# Editing a minibinder against a SpoIIAA-like protein

The starting design is a 64-residue, three-helix minibinder that rests mainly against helices of a SpoIIAA-like protein from Celeribacter.

Target: MTVQTRIIDHGRLIFLRFTGVQTAASVETDIQNVRNLIGFRPDIPELVDLSDIIEDNIDYNGMRRLARIVNDQSLDSDFKKRIALYAPHESTFGSARMFSTLTELEEGNTVSQAFHTPEEALAWLGRPETRFEDLPDYDLIAAE

Starting binder: MPEPEEDLSPETREDRAFLRGFLRDELGESDEAIDKKLAGKTPEQIAELARGIGDFERRSRRRQ

The predicted pose of the binder on its target:
């Protein structure tokens, strides 16, 4: 399994962690399944941990498909949905910025941004925590 | 009609041309779709979008 996905904090945050080698097809499937989470609503903000990705082989068209999927999932949202991408490594940060750029260029109701640190990502989501370890339900995530 | 040139710096014109080329050549978008995507964006937004695309390429080659 190359992704962990969980709704935490009483439905207030979706947490995703991608690990290992990622492809457009694998990420597409995992993102498409987010709407199937029990308790999913289209306006729940997302925190995406990309720190354990070894490699991604996603081209421009693959990134556009991902951007279209996330924008499709937020179409029924009353508010802009925020997706914060934590990407501390240089190559992963570049990929995350590309995804965020394409998300802005596509029509939709999603705002996405890449960050080098957990504190910046959490602050952008309006969260009071400065470390992922302080998130509600983090013990359930860490048991992996 | 001279309005676009008076409204845009040389840097913004270059960034818009870069975005149009990227959307057309790499993503196959029509001029109409590109016009719609770029419409209403400020020079600062245009610069940020252009940087996001260009930054990925530069990071991939930073070891040079």
């Amino acid at each position: 399994m190359t992704v962990q996905t969980r709704i935490i904090d009483h439905g207030r945050l979706i947490f995703l962690r991608f690990t290992g080698v990622q492809t457009a097809a694998s990420v597409e499937t995992d993102i498409q399944n987010v709407r199937n989470l029990i308790g999913f609503r289209p306006d729940i903000p997302e925190l995406v941990d990309l720190s354990d990705i070894i490699e991604d082989n996603i081209d421009y068209n693959g990134m556009r498909r991902l951007a279209r999927i996330v924008n499709d999932q937020s179409l029924d949202s009353d508010f802009k949905k925020r997706i914060a991408l934590y990407a501390p490594h240089e190559s992963t940060f570049g990929s995350a910025r590309m995804f965020s750029t394409l998300t802005e260029l596509e029509e939709g109701n999603t705002v996405s941004q890449a960050f080098h640190t957990p504190e910046e990502a959490l602050a952008w989501l309006g969260r009071p925590e400065t470390r992922f370890e302080d998130l509600p339900d983090y013990d359930l995530i860490a048991a992996e | 009609m001279p309005e676009p040139e008076e409204d845009l710096s040389p840097e913004t014109r270059e960034d818009r041309a870069f975005l149009r080329g990227f959307l057309r050549d790499e993503l196959g978008e029509s001029d109409e779709a590109i016009d719609k995507k770029l419409a209403g964006k400020t020079p600062e937004q245009i610069a940020e979008l252009a940087r996001g695309i260009g930054d990925f390429e530069r990071r991939s080659r930073r070891r040079q």

All structures and binding outcomes here are computed, not measured.

Binder helix 1 lies against target Y60 and R64, helix 2 reaches target L105 to E107, and helix 3 follows target G94, M98 and T101. Residues belong to the binder unless marked as the target's. Each mutant is built from and compared with the reference, the best design so far.

## L27->R / E48->R / R59->E

L27 touches target Y60, N61 and R64, while E48 and R59 form salt bridges with target R97 and E90. What follows from charging the leucine and reversing both charges?

The mutant comes out behind in the prediction, with no reliable pose. Each new side chain could face a like charge.

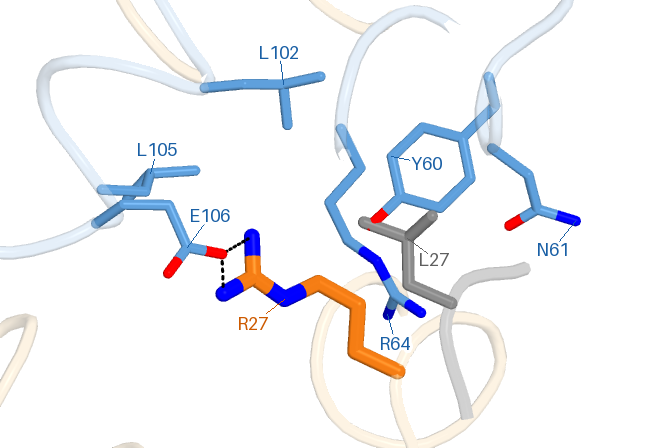
L27->R near target Y60 and R64, with the old side chain gray, the new one orange and target residues blue. Only one of the repeated predictions is pictured each time, with dashes for its possible hydrogen bonds; the discussion ignores those that don't recur across predictions.

## M1->S / L49->H

M1 has no lasting contact, and L49 rests on target T101, E104 and L105. Do polar replacements matter?

Predicted binding stays about level, and the reference stands. H49 touches the same residues, suggesting that this partly polar patch accepts either side chain.

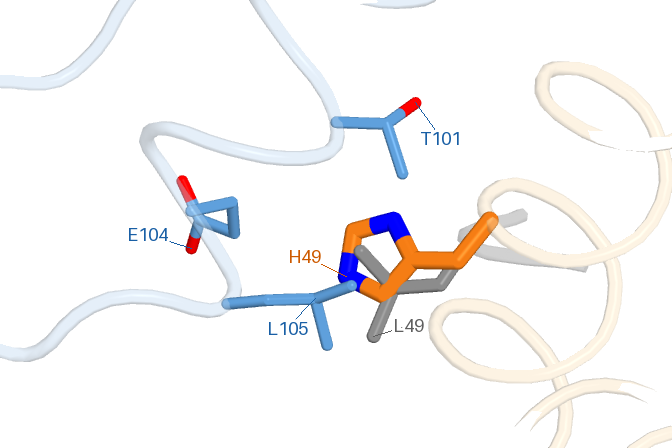
L49->H beside target T101, E104 and L105.

## L27->R / E29->S

Target R64 has L27 against it and E29 as a salt-bridge partner. How do arginine and serine fare?

They are expected to hurt badly, and the binder's placement is uncertain. Adding positive charge while removing a nearby acid may repel target R64.

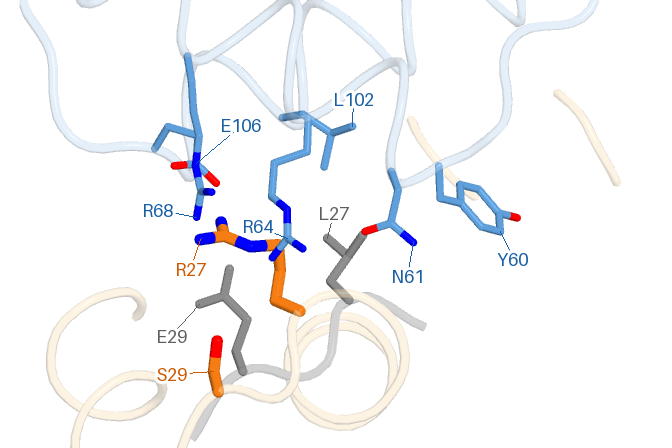
L27->R / E29->S near target R64 and R68, overlaid on the earlier pose.

## E26->S / E29->R / L49->A

E26 touches target Y60, E29 pairs with target R64, and L49 covers target T101 and L105. What if two side chains shrink and E29 turns positive?

This is predicted to diminish binding. Without a dependable pose, lost packing and repulsion from target R64 are only plausible causes.

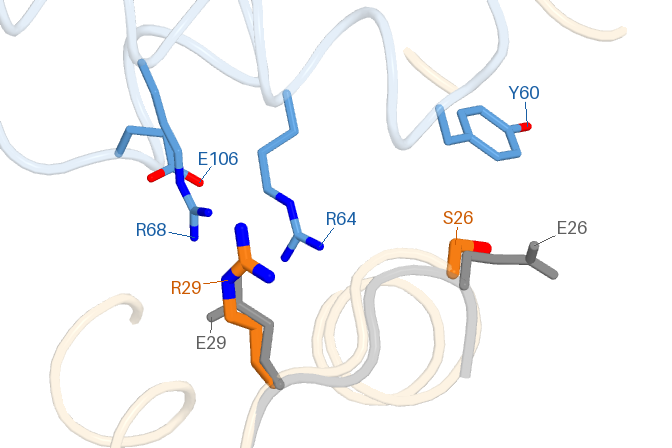
E26->S / E29->R near target Y60 and R64, overlaid on the earlier pose.

## F22->E / K37->R / R59->K

F22 meets target Y60 and L102, while K37 and R59 pair with target E106 and E90. What does an acid at 22 do alongside two swaps that preserve charge?

The combination is expected to hurt, and no clear pose emerges. Burying glutamate against hydrophobic residues may be costly.

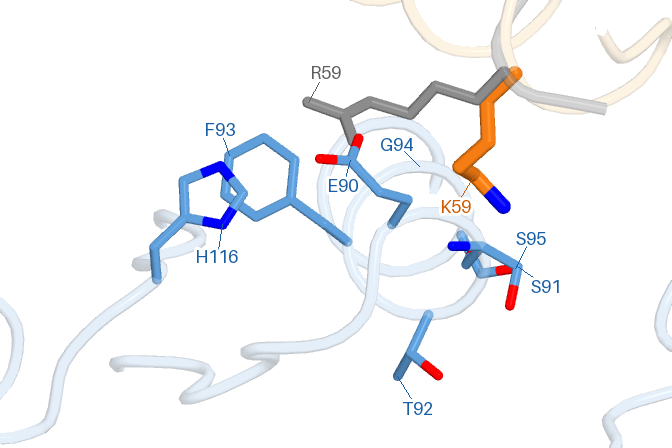
R59->K near target E90, overlaid on the earlier pose.

## L27->E / L49->P

These leucines contact target Y60 and L105, respectively. Can glutamate and proline stand in?

The mutant falls far behind in the prediction, its pose unresolved. Both edits remove hydrophobic surface, and proline may disrupt helix 3.

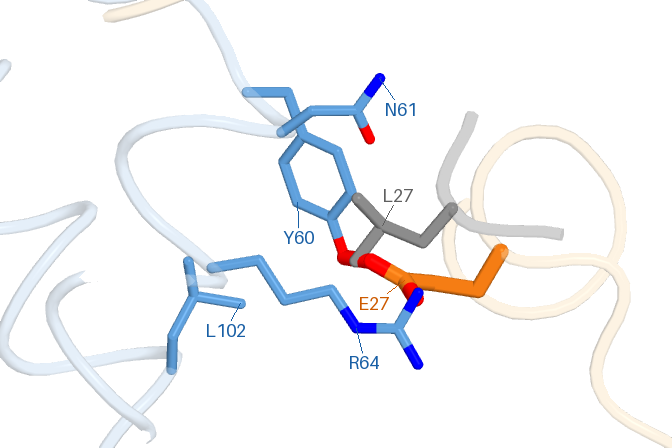
L27->E near target Y60, N61 and R64.

## M1->S / G52->N

M1 makes no stable contact, and G52 only grazes target R97, M98 and T101. What do serine and asparagine bring?

They are predicted to boost binding, and both enter the reference. N52 hydrogen-bonds to target R97 and T101, although E48 loses its salt bridge. Since S1 stays unengaged, filling the space beside glycine with a polar amide is the likelier explanation.

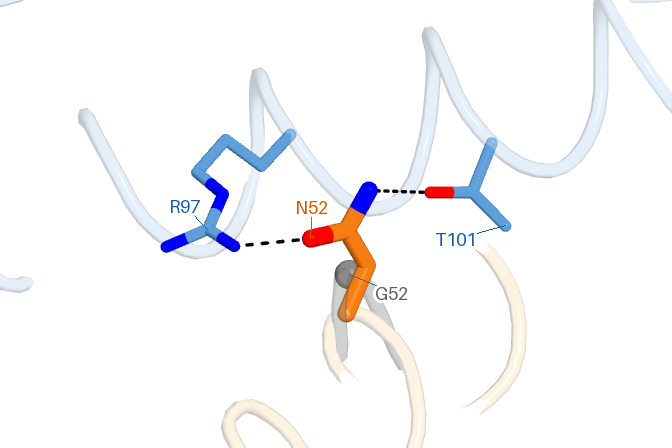
G52->N beside target R97 and T101.

## K36->L / F56->L

K36 pairs with target E107, and F56 lies against target Y60, G94 and M98. Does leucine suit both sites?

Predicted binding diminishes sharply, with no trustworthy pose. Leucine cannot form the salt bridge and probably fills the ring's space poorly.

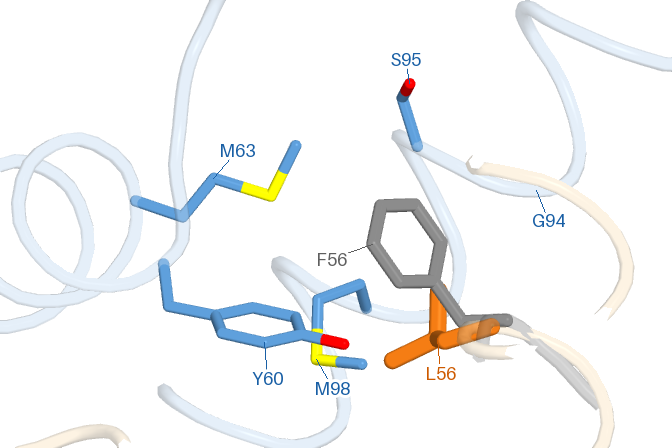
F56->L near target Y60 and M98, overlaid on the earlier pose.

## F22->V / K37->Y / K41->R

F22 touches target Y60, while K37 and K41 pair with target E106 and E104. How do valine, tyrosine and arginine compare?

They come out far behind in the prediction. The pose is uncertain, but valine's short reach and the lost charge at 37 could both contribute.

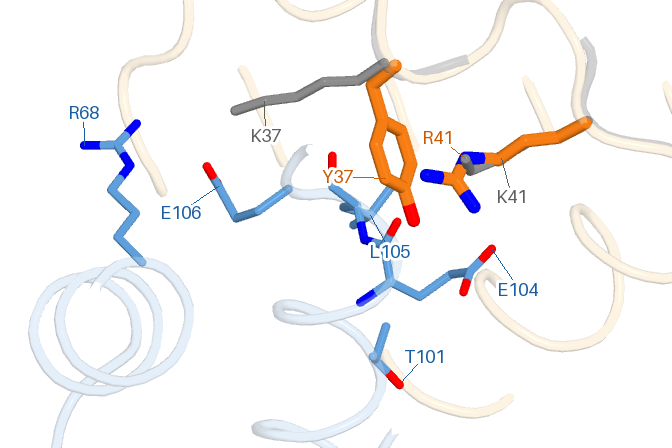
K37->Y / K41->R near target E104 and E106, overlaid on the earlier pose.

## L27->Y / K37->M / R59->K

L27 sits against target Y60 and R64, K37 pairs with target E106, and R59 skims target E90. What happens when all three change?

The edits are expected to hurt greatly, and the binder finds no definite position. Tyrosine may crowd its site, while methionine cannot keep the salt bridge.

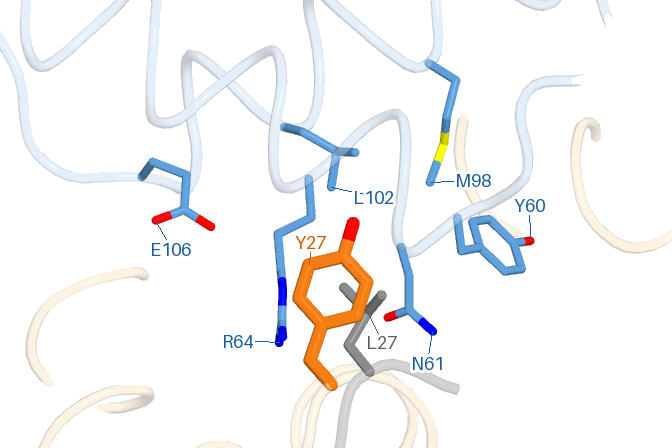
L27->Y near target Y60, R64 and L102.

## K41->R / D55->N

K41 and D55 form salt bridges with target E104 and R97. Are close chemical relatives equivalent?

The pair comes out behind in the prediction. R41 keeps its bridge, but neutral N55 hardly reaches target R97, pointing to lost charge pairing as the cost.

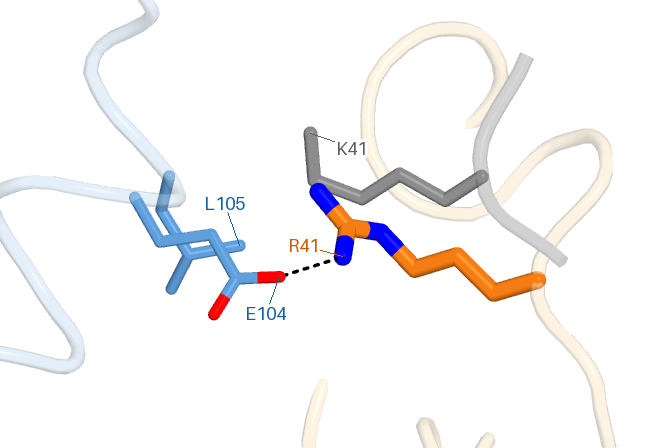
K41->R beside target E104 and L105.

## F22->M / N52->L / S60->V

F22 touches target Y60, N52 hydrogen-bonds to target R97 and T101, and S60 has no regular partner. How do three aliphatic side chains fare?

A large drop in binding is predicted, with no settled pose. Leucine's inability to make those hydrogen bonds is one possible cause.

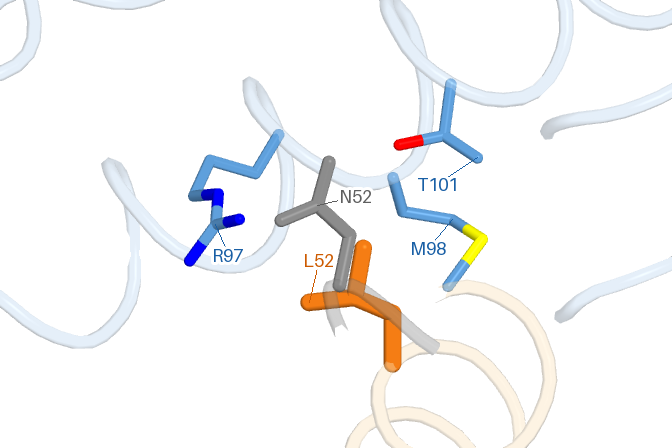
N52->L near target R97, M98 and T101.

## E26->M / K37->W

E26 touches target Y60. K37 pairs with target E106 but lies near positive target R64 and R68. What do uncharged replacements do?

They are expected to hurt. The binder shifts, with M26 still on target Y60 and W37 touching target T101 and L105 and hydrogen-bonding to target E104. These contacts may not repay the lost salt bridge and reduced packing by L27 and L49.

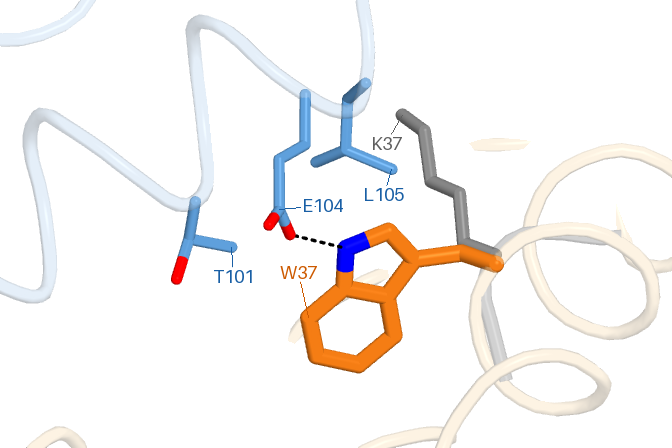
K37->W near target T101, E104 and L105, with the old binder overlaid on the new pose.

## F22->L / L27->V

Both residues lean on target Y60. Will smaller hydrophobic side chains serve?

In the prediction, this mutant trails far behind and lacks a reliable pose. Size and shape seem to matter here, beyond hydrophobicity.

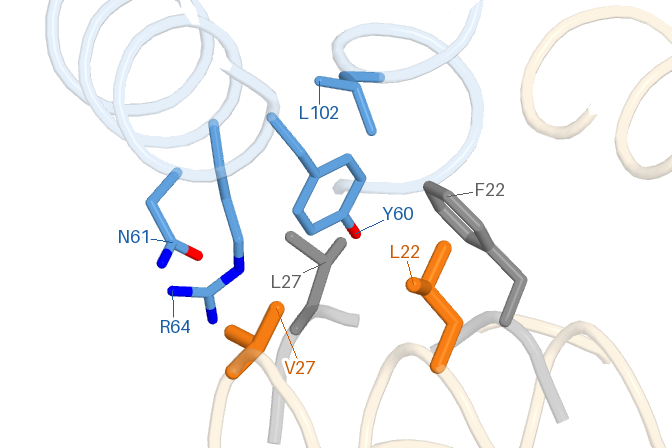
F22->L / L27->V near target Y60, R64 and L102.

## F22->M / N52->H / I53->V

F22 contacts target Y60, N52 bonds to target R97 and T101, and I53 covers target M98 and T101. What if each keeps its broad character but changes shape?

Binding is predicted to diminish. H52 retains both hydrogen-bond partners, and M22 and V53 each touch target Y60 and M98. The contacts do not clearly explain the decline.

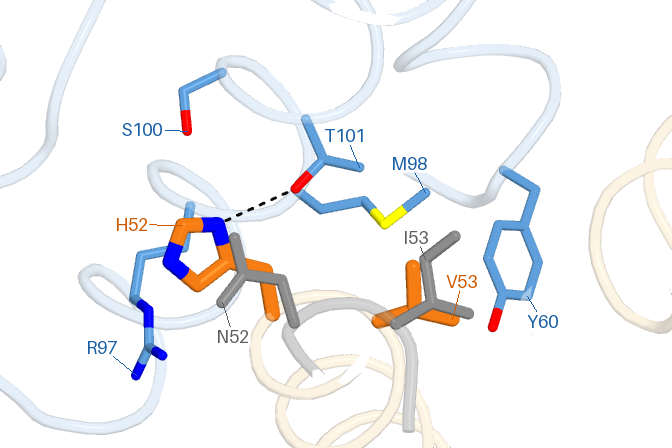
N52->H / I53->V near target R97, M98 and T101.

## F22->R / K37->E / N52->Y

These residues engage target Y60, E106 and R97, respectively. What comes of a new charge, a reversed charge and a large ring?

Together they are expected to hurt severely. No pose is dependable, though E37 could repel target E106 and Y52 may be too bulky.

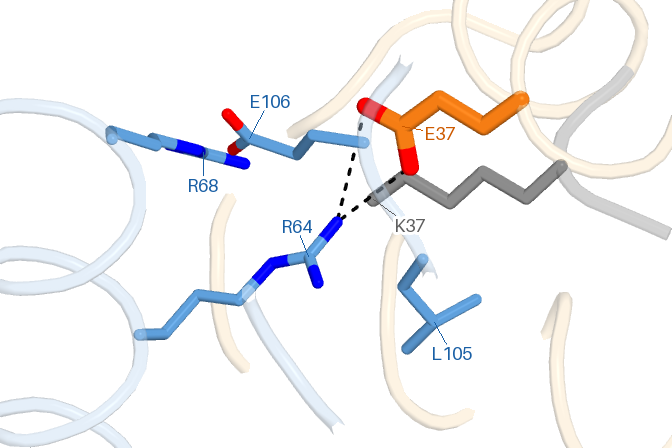
K37->E near target R64, R68 and E106.

## L23->M / R51->E / S60->Q

L23 just brushes target L105, while R51 and S60 lack consistent contacts. Does editing these margins matter?

The mutant comes out far ahead in the prediction and becomes the reference. M23 settles against target L105, Q60 reaches target D59, and F22 adds contact with target L102 and L105. L27 loses some packing and E29 its salt bridge. Longer side chains at 23 and 60 may extend the interface, and E51, though without a steady partner, may suit nearby target R97.

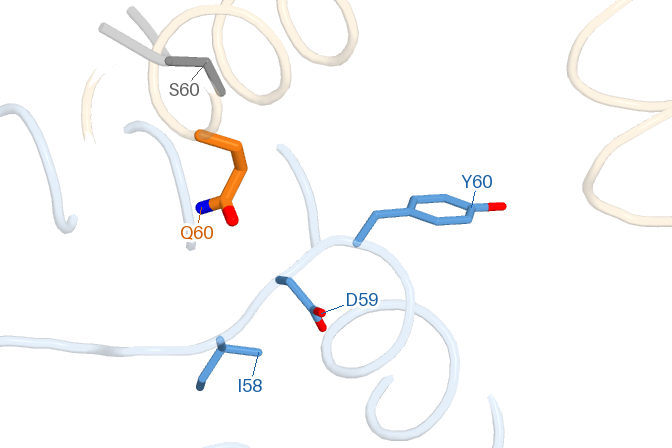
S60->Q beside target I58, D59 and Y60.

## L49->H / E57->L

L49 now touches only target T101, and E57 has no persistent contact. How does histidine fare with leucine as its companion?

The pair is expected to help, and both edits are kept. H49 hydrogen-bonds to target T101 and touches target E104. L57 lies against target Y60, whose backbone gains a hydrogen bond from Q60. Histidine made little difference earlier, so covering the target's ring may matter more, although the surrounding design has changed.

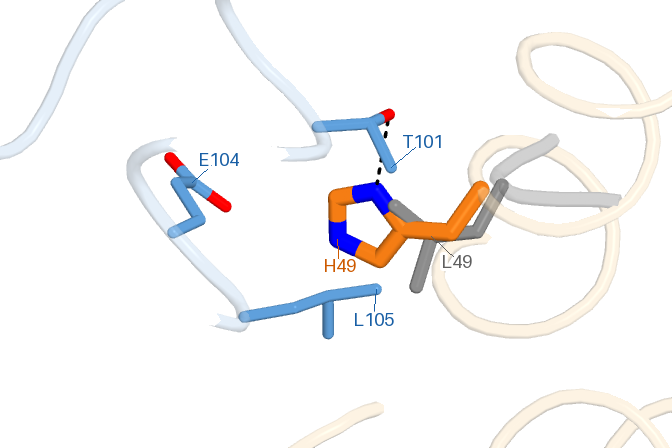
L49->H near target T101, E104 and L105.

## The resulting design

This last mutant is the best overall, far ahead of the start in the prediction. It carries M1->S / L23->M / L49->H / R51->E / G52->N / E57->L / S60->Q.

Final binder: SPEPEEDLSPETREDRAFLRGFMRDELGESDEAIDKKLAGKTPEQIAEHAENIGDFLRRQRRRQ

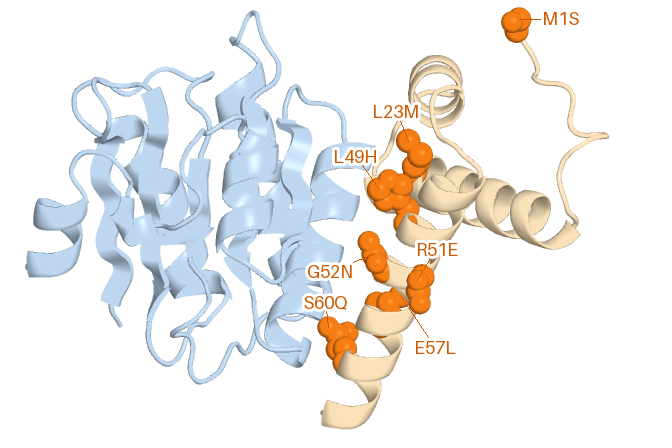
The final complex, with the target pale blue, the binder pale orange and side chains that differ from the start as orange spheres.

## What this target wants

The predictions favor broad hydrophobic cover over target Y60, M98, L102 and L105, supplied by aromatic F22 and F56 and aliphatic M23, L27, I53 and L57.

Around that core they favor matched polar groups: a compact amide at 52 for target R97 and T101, histidine at 49 for target T101, and glutamine at 60 for the backbone of target Y60. Acids at 26 and 51 pair with target R64 and R97 in the final model, while lysines at 37 and 41 meet the acidic stretch around target E104.

They disfavor shrinking or charging the core, putting proline in helix 3, and removing partners for the target's charges. Every mutant that replaces F22, L27, K37 or N52 falls behind in the prediction, though always with other edits present, so the cost of each alone is uncertain.